The target is an SMI1/KNR4 family protein from Streptomyces. Its site spans helices, strands and loops, mixing acidic side chains with aromatic ones.

Target sequence: MINDYHQAVVGLLGEPRNVFANHGAWQLIEESLGMSLPQDYKDLVDEYAPVQVNGHLYLEHPANEFYELGTWIDETIEDFRGTDWEAGFSCPGYEKSGPSFGGHGGMIPLACTDRSEYVFLAPGVNSGQWRILSCDRDWNDLHEHRMEFSEWLYRYLMGEDMFEPGQGVFYAGPVRLESLPIAAGDRKSEWFGPHREI

The binder is a 120-residue nanobody, starting from this sequence: EVQLLESGGGLVQPGGSLRLSCAASGFTISDDIMSWVRQAPGKGPEWVSAISDSDGTTDYADSVKGRFTISRDNSKNTLYLQMNSLRAEDTAVYYCAKARYMRVPHLAYRGQGTLVTVSS

The predicted pose of the binder on its target:
């Protein structure tokens, strides 16, 4: 039984690099959204971002001026608001209103993948807790996960299909990590989390 | 003012070909990652192809690899997508866009799109 999913994730990713360890940058994003973001998400981003996990999941940092998370969040909200969400789109918790993006009760993008899959934060339905909505690469459906971001990430790293039920891609062996650019011309570096038997 | 203007769409039979163009103004296309993104009716955007700002490296979605070719003409500030062996599932509005990453759709800086319909 896992009692601390943040610690469990650190066990899979290895020692944090803390590239942007101190940051007023979260305050700017939260003021713009009119809400606080979950602490476990902010802690994991502070510890590991900017990074790409298994050549798949991107995590950006708000202090990375080259690829700023806050700018990416705003752009992604605009993309999703501009999409024609007619007939057949499944959006748990927004069945009557339709999908809503941005602060004030809408979905907040937290991360994306190299396959156009998205991870959203959403307010809990009838519980008051946060939930995570994962968007598949065709944007056909949002898949609801009633869990915090650290649990979502742990399950993702353990090989659960968090984006498309029954079609998950499993990344066996140590978790692979790659740096993302923080300045023009940066070269990628690659490292691995601790050895594991899977 | 940054503008992207897509053209070259139309109605085509399966197995046919089209060449899409994207005329850019207000910025130099070789300074950015440029991409083609498509959106079928009632679906989210799907990344199709991108060309790197640095060395001109190209990349393609698996669904179009071997059939589509992205290119650019820097002297005309124009991006192209050559589409061969078209299939019904290629029917979509195609957008030219500035991109932050090689393999992620971003529509924040896109044109109005050009419709490609593949139907017998």
């Amino acid at each position: 039984m896992i009692n601390d999913y943040h610690q469990a994730v650190v066990g899979l990713l290895g020692e944090p690099r803390n590239v942007f360890a101190n940051h007023g940058a979260w305050q700017l994003i939260e003021e713009s959204l009119g809400m606080s973001l979950p602490q476990d998400y902010k802690d994991l981003v502070d510890e590991y971002a900017p990074v790409q996990v298994n050549g798949h999941l991107y995590l950006e940092h708000p202090a990375n001026e080259f690829y700023e998370l806050g700018t990416w969040i705003d752009e992604t909200i605009e993309d999703f608001r501009g999409t024609d969400w007619e007939a057949g789109f499944s959006c748990p918790g927004y069945e009557k209103s339709g999908p809503s993006f941005g602060g004030h009760g809408g979905m907040i993008p937290l991360a994306c993948t190299d396959r156009s899959e998205y991870v959203f934060l959403a307010p809990g339905v009838n519980s008051g807790q946060w939930r995570i909505l994962s968007c598949d690469r065709d944007w056909n459906d949002l898949h609801e996960h009633r869990m915090e971001f650290s649990e979502w990430l742990y399950r993702y790293l353990m090989g659960e299909d968090m984006f498309e039920p029954g079609q998950g891609v499993f990344y066996a062996g140590p978790v692979r990590l790659e740096s993302l650019p923080i300045a023009a011309g940066d070269r990628k570096s690659e490292w691995f989390g601790p050895h594991r038997e899977i | 003012e940054v503008q992207l203007l897509e053209s070259g769409g139309g109605l085509v039979q399966p197995g046919g070909s089209l060449r899409l163009s994207c005329a850019a103004s207000g910025f130099t296309i070789s300074d950015d990652i440029m991409s083609w993104v498509r959106q079928a009716p009632g679906k989210g955007p799907e990344w199709v192809s991108a060309i790197s700002d640095s060395d001109g490296t190209t990349d393609y979605a698996d669904s179009v690899k071997g059939r589509f070719t992205i290119s650019r003409d820097n002297s005309k500030n124009t991006l192209y997508l050559q589409m061969n062996s078209l299939r019904a599932e290629d029917t979509a509005v195609y957008y030219c866009a500035k991109a932050r990453y090689m393999r992620v759709p971003h529509l924040a800086y896109r044109g109005q799109g050009t419709l490609v319909t593949v139907s017998s």

Numbering runs sequentially along each chain, not by an antibody scheme. The starting interface comes mostly from the binder's CDR3 loop, which includes positions 100 to 108. All structures and binding effects here are computed, so experiments might tell a different story.

## Candidate 1

Problem: What do the CDR3 replacements R100F and A108H do to the starting design?

Solution: The pair is predicted to be advantageous and gives the current lead. Phe100 gives up arginine's salt bridge to target Glu75 but rests against target Trp72 as well as Tyr67. His108 touches target Glu75, as alanine does. A ring may suit the aromatic neighbours of position 100, though neither replacement can be credited alone.

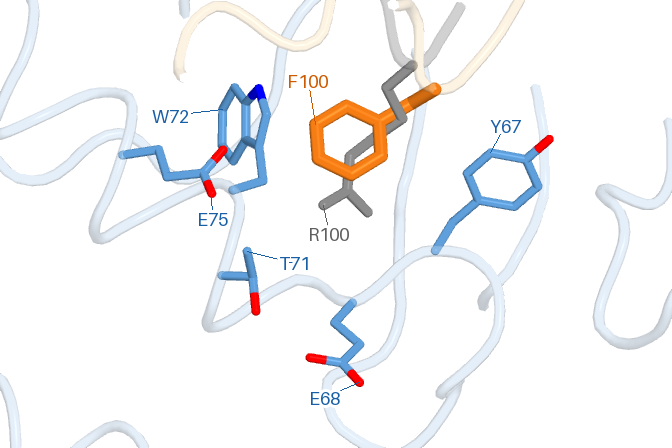
R100F beside target Tyr67, Trp72 and Glu75, with the old side chain gray, the new one orange and target residues blue. In every panel, a dashed line is a polar contact in that particular model; a bond that most other predictions lack is treated as absent in the text.

## Candidate 2

Problem: How do Y101R and R103P fare in the same loop?

Solution: They are predicted to be severely damaging, and the binder cannot be placed reliably. In the current lead, Tyr101 lies against target Tyr58, Tyr67 and Leu180 and hydrogen-bonds to Glu60, while binder Arg103 pairs with target Asp114. Arginine may fit that largely nonpolar patch poorly, and proline may constrain the loop.

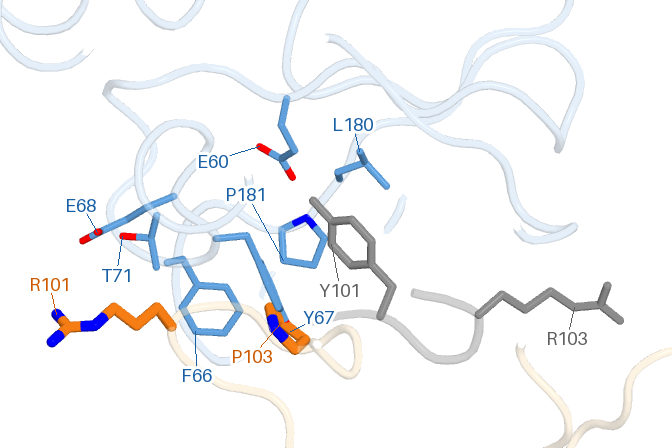
Y101R and R103P laid onto the earlier pose, near target Glu60, Tyr67 and Leu180.

## Candidate 3

Problem: What happens when R103G removes a side chain altogether?

Solution: This is predicted to be highly advantageous and is carried forward. The salt bridge to target Asp114 disappears, but Gly103 bonds backbone to backbone with target Ser116, and binder framework residue Trp47 meets target Arg115. Glycine probably lets the loop approach more closely.

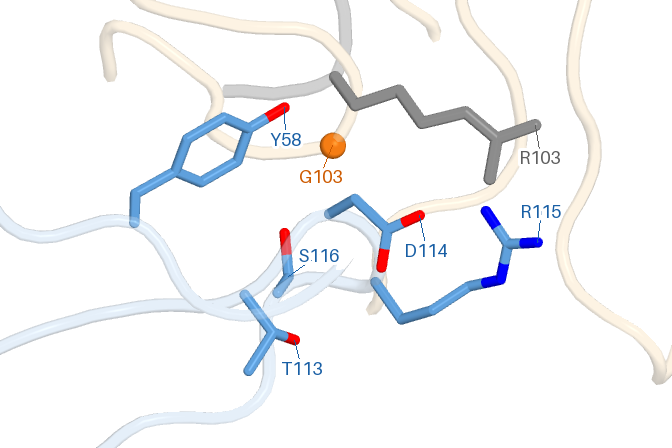
R103G with target Asp114, Arg115 and Ser116.

## Candidate 4

Problem: What follows from restoring arginine with F100R, alongside H106S?

Solution: The combination is predicted to be very damaging, and no dependable pose emerges. It removes the ring lying against target Tyr67 and Trp72 and the histidine that hydrogen-bonds to target Glu75. Either loss could matter.

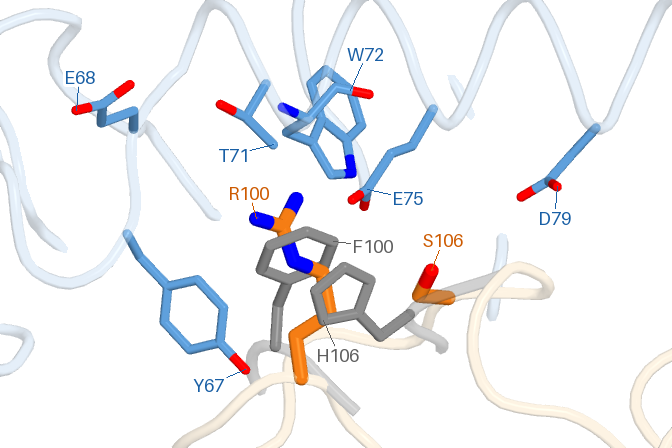
F100R and H106S near target Tyr67, Trp72 and Glu75.

## Candidate 5

Problem: How does the design respond to D59N in CDR2 with F100W in CDR3?

Solution: Predicted to be advantageous, this candidate becomes the current lead. Binder Asp59 forms a salt bridge with target Arg115 but sits near the like charge of Asp114; neutral Asn59 hydrogen-bonds to that aspartate instead. Trp100 keeps target Tyr67 and Trp72 as neighbours and adds Thr71. Reduced repulsion and a broader ring may both contribute.

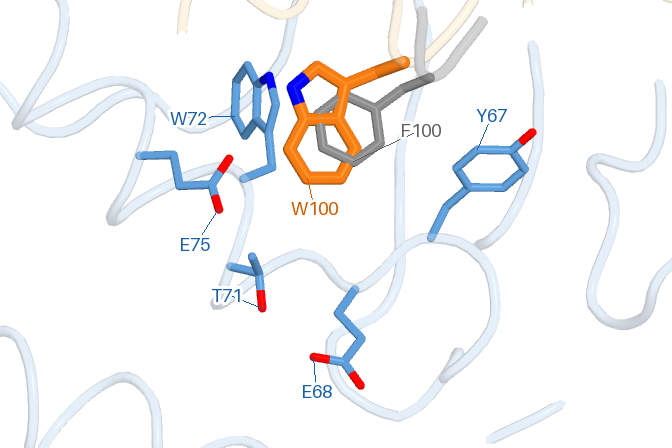
F100W among target Tyr67, Thr71 and Trp72.

## Candidate 6

Problem: What is the effect of adjacent aromatic replacements, M102F and G103Y?

Solution: Together they are predicted to be strongly damaging. The backbone of Met102 bonds to target Tyr58, whereas Phe102 finds no lasting partner. Tyr103 touches target Asp114 and still bonds to Ser116, but no longer backbone to backbone, suggesting that the bulk displaces the loop.

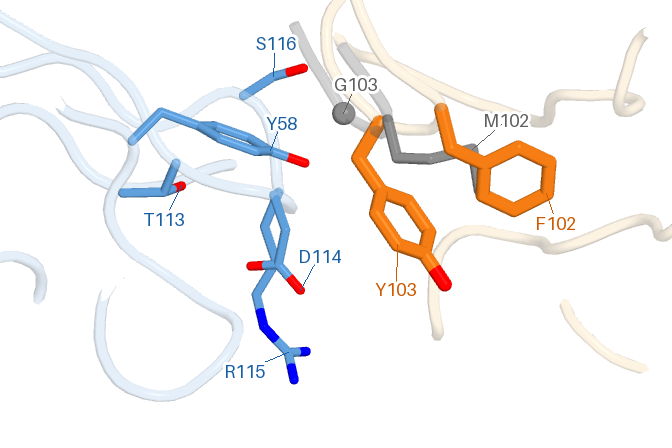
G103Y and M102F with target Tyr58, Asp114 and Ser116.

## Candidate 7

Problem: Where do W100Y and P105T leave the design?

Solution: These replacements are predicted to be damaging. Tyr100 gains a hydrogen bond to target Glu75 but loses tryptophan's contact with Thr71. Binder position 105 only grazes the target either way. The smaller ring or the loss of proline's rigidity may be responsible.

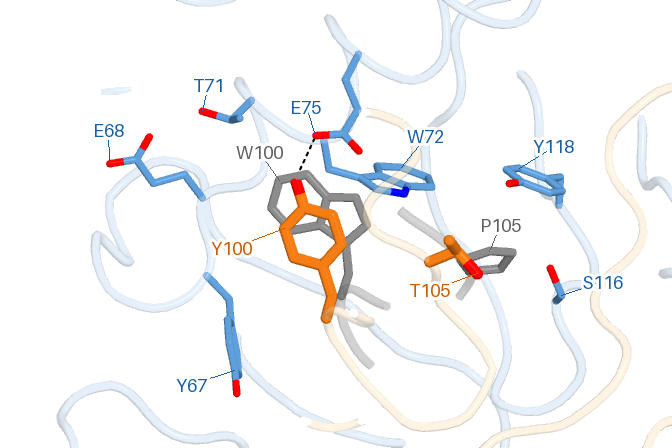
W100Y and P105T near target Thr71, Trp72, Glu75 and Ser116.

## Candidate 8

Problem: What if M102I and G103V bring branched side chains into CDR3?

Solution: The change is predicted to be severely damaging and leaves the binding position uncertain. In the current lead, both positions use their backbones, bonding to target Tyr58 and Ser116 respectively. Branching so near the main chain may hinder that geometry.

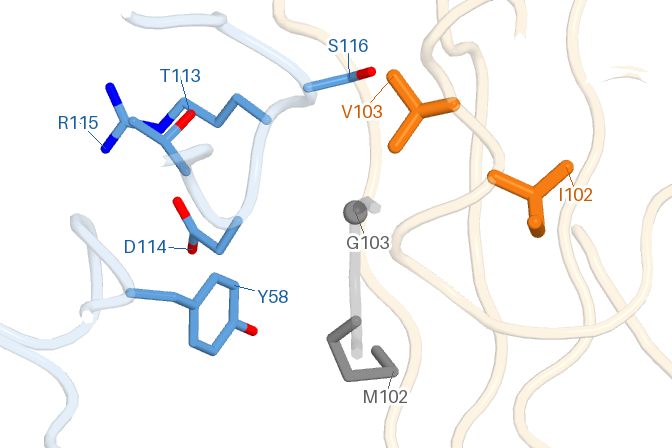
G103V and M102I overlaid on the earlier pose, beside target Tyr58 and Ser116.

## Candidate 9

Problem: How do the polar replacements G103N and L107D perform?

Solution: They are predicted to be highly damaging, with no trustworthy pose. Binder Leu107 normally leans on target Asp79, so an aspartate there may be repelled. Asn103 could also disturb the backbone pairing with target Ser116.

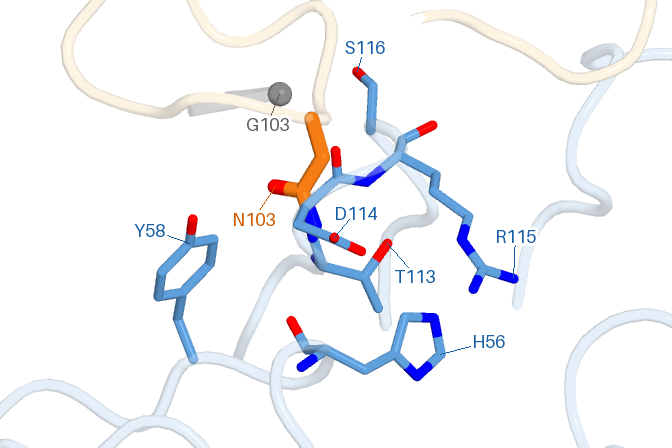
G103N laid onto the earlier pose, with target Tyr58, Asp114 and Ser116.

## Candidate 10

Problem: What comes of combining Y101F and M102Y?

Solution: This pairing is predicted to be very damaging, and the modelled complex is unreliable. Phe101 lacks the hydroxyl that bonds to target Glu60, and a ring at binder position 102 might upset its backbone bond to target Tyr58. The two effects cannot be separated.

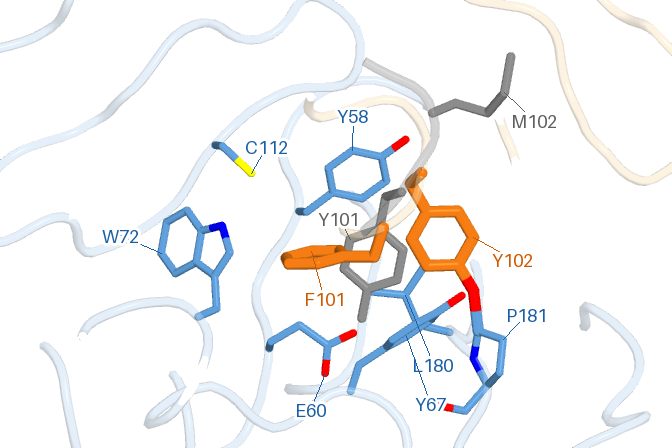
Y101F and M102Y near target Tyr58, Glu60 and Tyr67.

## Candidate 11

Problem: What does H106L do on its own?

Solution: It is predicted to be damaging. His106 hydrogen-bonds to target Glu75, which leucine merely brushes. Binder His108 gains contacts with target Glu75 and Asp79, apparently too little to make up for the lost bond.

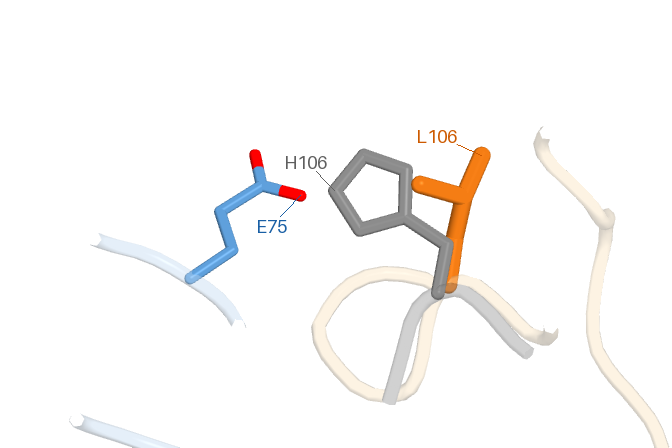
H106L beside target Glu75.

## Candidate 12

Problem: How does added positive charge, through W100R and G103R, affect the design?

Solution: The two arginines are predicted to be strongly damaging, and no clear binding arrangement results. They replace the ring covering target Tyr67, Thr71 and Trp72 and the glycine paired with target Ser116. Even on an acidic site, opposite charge seems a poor substitute for fit.

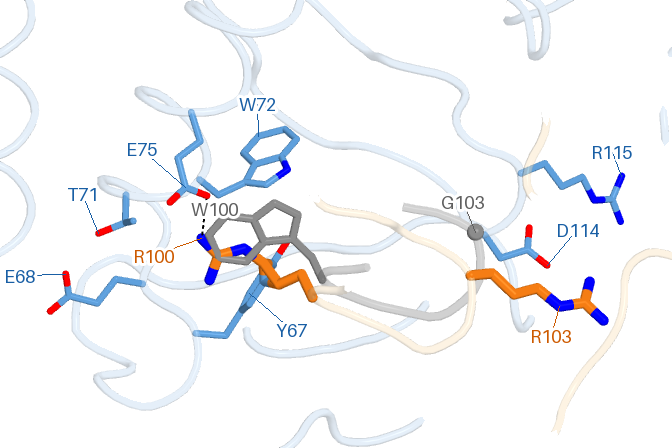
W100R and G103R with target Tyr67, Trp72, Glu75 and Asp114.

## Candidate 13

Problem: What about an acidic side chain, with G103D alone?

Solution: Aspartate is predicted to be severely damaging here. It hydrogen-bonds to target Tyr58 but forfeits the backbone pairing with target Ser116 and puts a negative charge beside target Asp114. Binder Trp47 also leaves target Arg115 and Ser116. Repulsion probably compounds crowding.

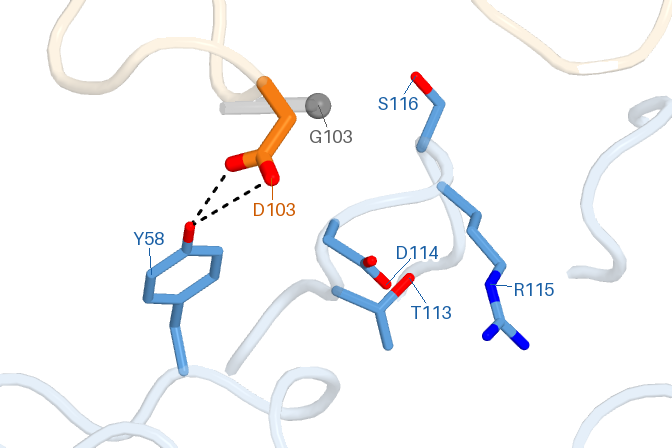
G103D among target Tyr58, Asp114 and Ser116.

## Candidate 14

Problem: What do L107E and H108A change, further along CDR3?

Solution: They are predicted to be highly damaging, leaving no credible pose. In the current lead both positions meet target Asp79, Leu107 by packing and His108 through its backbone. Glutamate may be repelled there, and alanine offers no polar side chain to the nearby acids.

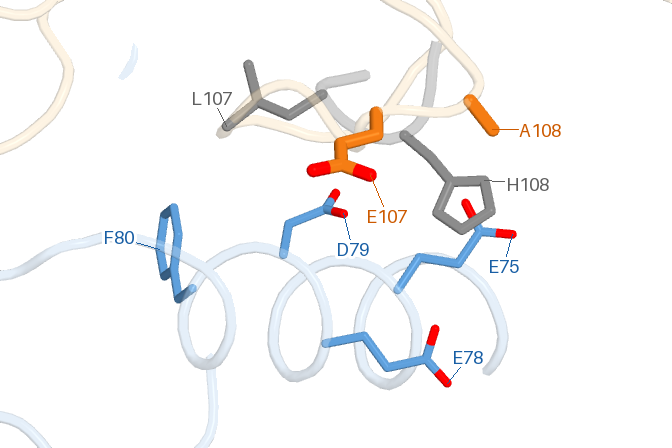
H108A and L107E superimposed on the earlier pose, near target Glu75, Glu78 and Asp79.

## Candidate 15

Problem: How does a large, uncharged replacement, G103W, compare with the current lead?

Solution: It is predicted to be very damaging. Trp103 contacts target Asp114 and keeps a hydrogen bond to Ser116, but the link between backbones goes, as does binder Trp47's packing against target Arg115 and Ser116. Bulk without charge appears enough to disrupt this region.

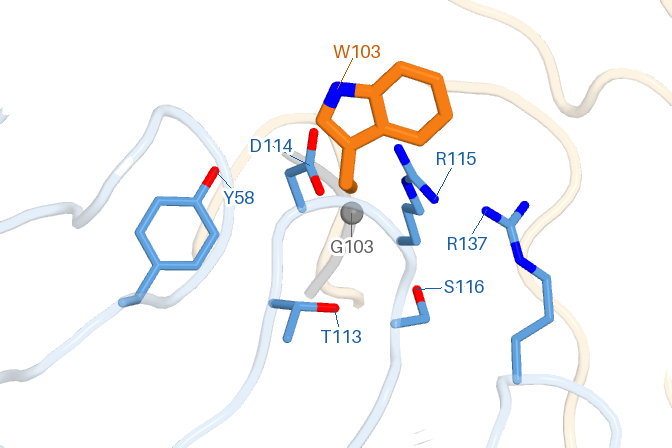
G103W with target Asp114, Arg115 and Ser116.

## Candidate 16

Problem: What results when Y101F accompanies V104R?

Solution: The pair is predicted to be strongly damaging, and the binder's placement is unresolved. Val104 normally nestles against target Tyr58 and Cys112, a spot that probably suits a long, charged side chain poorly. Phe101 also lacks the hydroxyl that reaches target Glu60.

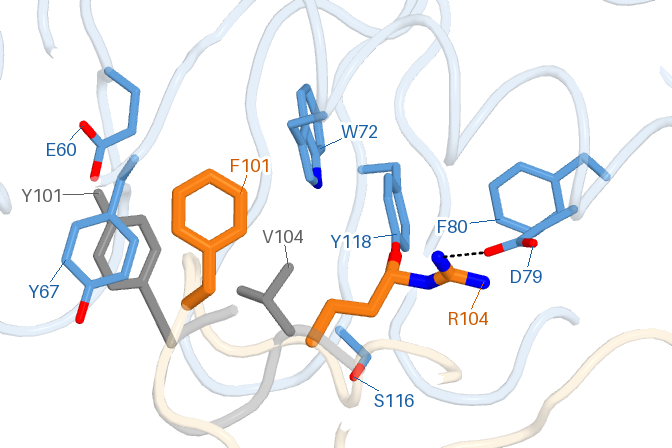
V104R and Y101F near target Glu60, Trp72, Asp79 and Tyr118.

## Candidate 17

Problem: What do Y101F and G103A, one hydroxyl fewer and one methyl more, amount to?

Solution: Small as they are, they are predicted to be severely damaging. Phe101 keeps target Tyr58 but loses Glu60, Tyr67 and Leu180. Ala103 touches target Asp114 and Arg115 and bonds to Ser116 without pairing backbones, while binder Met102 loses its bond to target Tyr58. Even a methyl may shift the loop, though Y101F could share the blame.

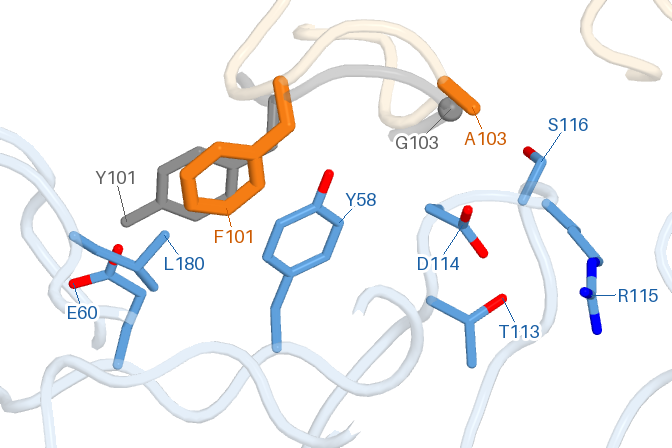
Y101F and G103A with target Tyr58, Glu60, Asp114 and Ser116.

## Candidate 18

Problem: What happens when Y101M is joined with H106L?

Solution: The combination is predicted to be advantageous, and both replacements are kept. Met101 loses tyrosine's hydrogen bond but fits against target Tyr58, Glu60, Tyr67 and Leu180. Binder Trp100 now bonds to target Glu60 and reaches Glu68, while binder Leu106 trades a hydrogen bond for packing on target Glu75. Since H106L alone is predicted to be damaging, the gain likely comes from flexible Met101, at least in this pairing.

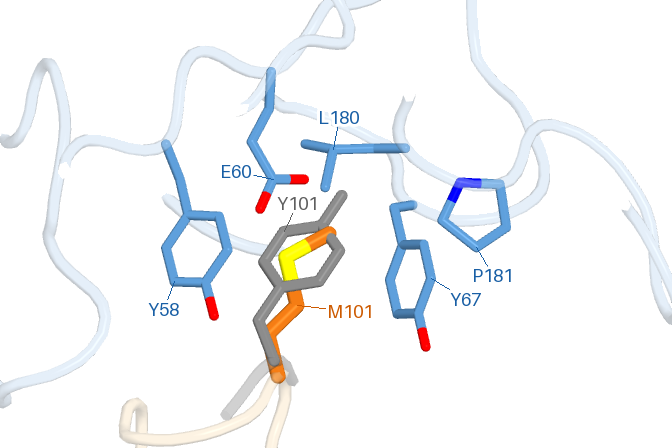
Y101M among target Tyr58, Glu60, Tyr67 and Leu180.

## What the predictions favor

Candidate 18 is the best design overall. Relative to the start it carries D59N, R100W, Y101M, R103G, H106L and A108H, a set predicted to be highly advantageous, with a confidently modelled interface.

Final sequence: EVQLLESGGGLVQPGGSLRLSCAASGFTISDDIMSWVRQAPGKGPEWVSAISDSDGTTNYADSVKGRFTISRDNSKNTLYLQMNSLRAEDTAVYYCAKAWMMGVPLLHYRGQGTLVTVSS

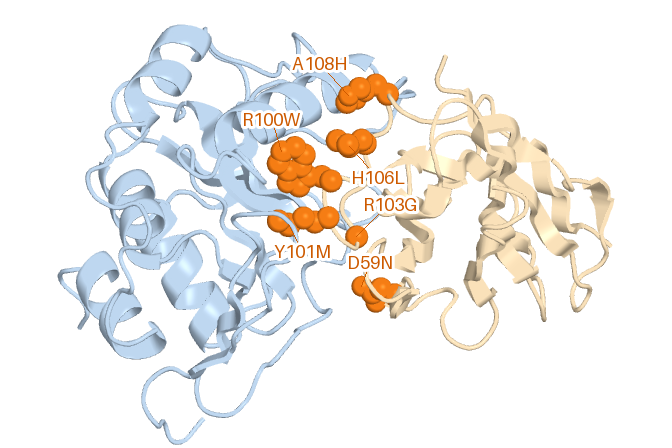
The whole final complex, with the target pale blue, the binder pale orange and side chains that differ from the start as orange spheres.

The predictions favor a CDR3 that covers the target's aromatic residues with nonpolar side chains: a broad tryptophan at 100 against target Tyr67 and Trp72, methionine at 101 against target Tyr58 and Leu180, and a compact valine at 104 by target Cys112. The clearest preference is glycine at 103, whose backbone pairs with target Ser116, next to a retained binder Met102.

Around this core, they favor uncharged or hydrogen-bonding partners for the target's acids. Binder Asn59 meets target Asp114, and binder Leu107 and His108 meet target Asp79, with the histidine also bonding to target Glu75. Binder framework residues Pro45 and Trp47 add packing against target Trp139 and Arg115 respectively.

The predictions argue against any side chain tried at binder position 103, and against leucine at 106 without Met101. Arginine at 100, 101 or 104, phenylalanine at 101, rings or branching at 102 and acids at 107 also look best avoided, although that evidence comes only from paired replacements.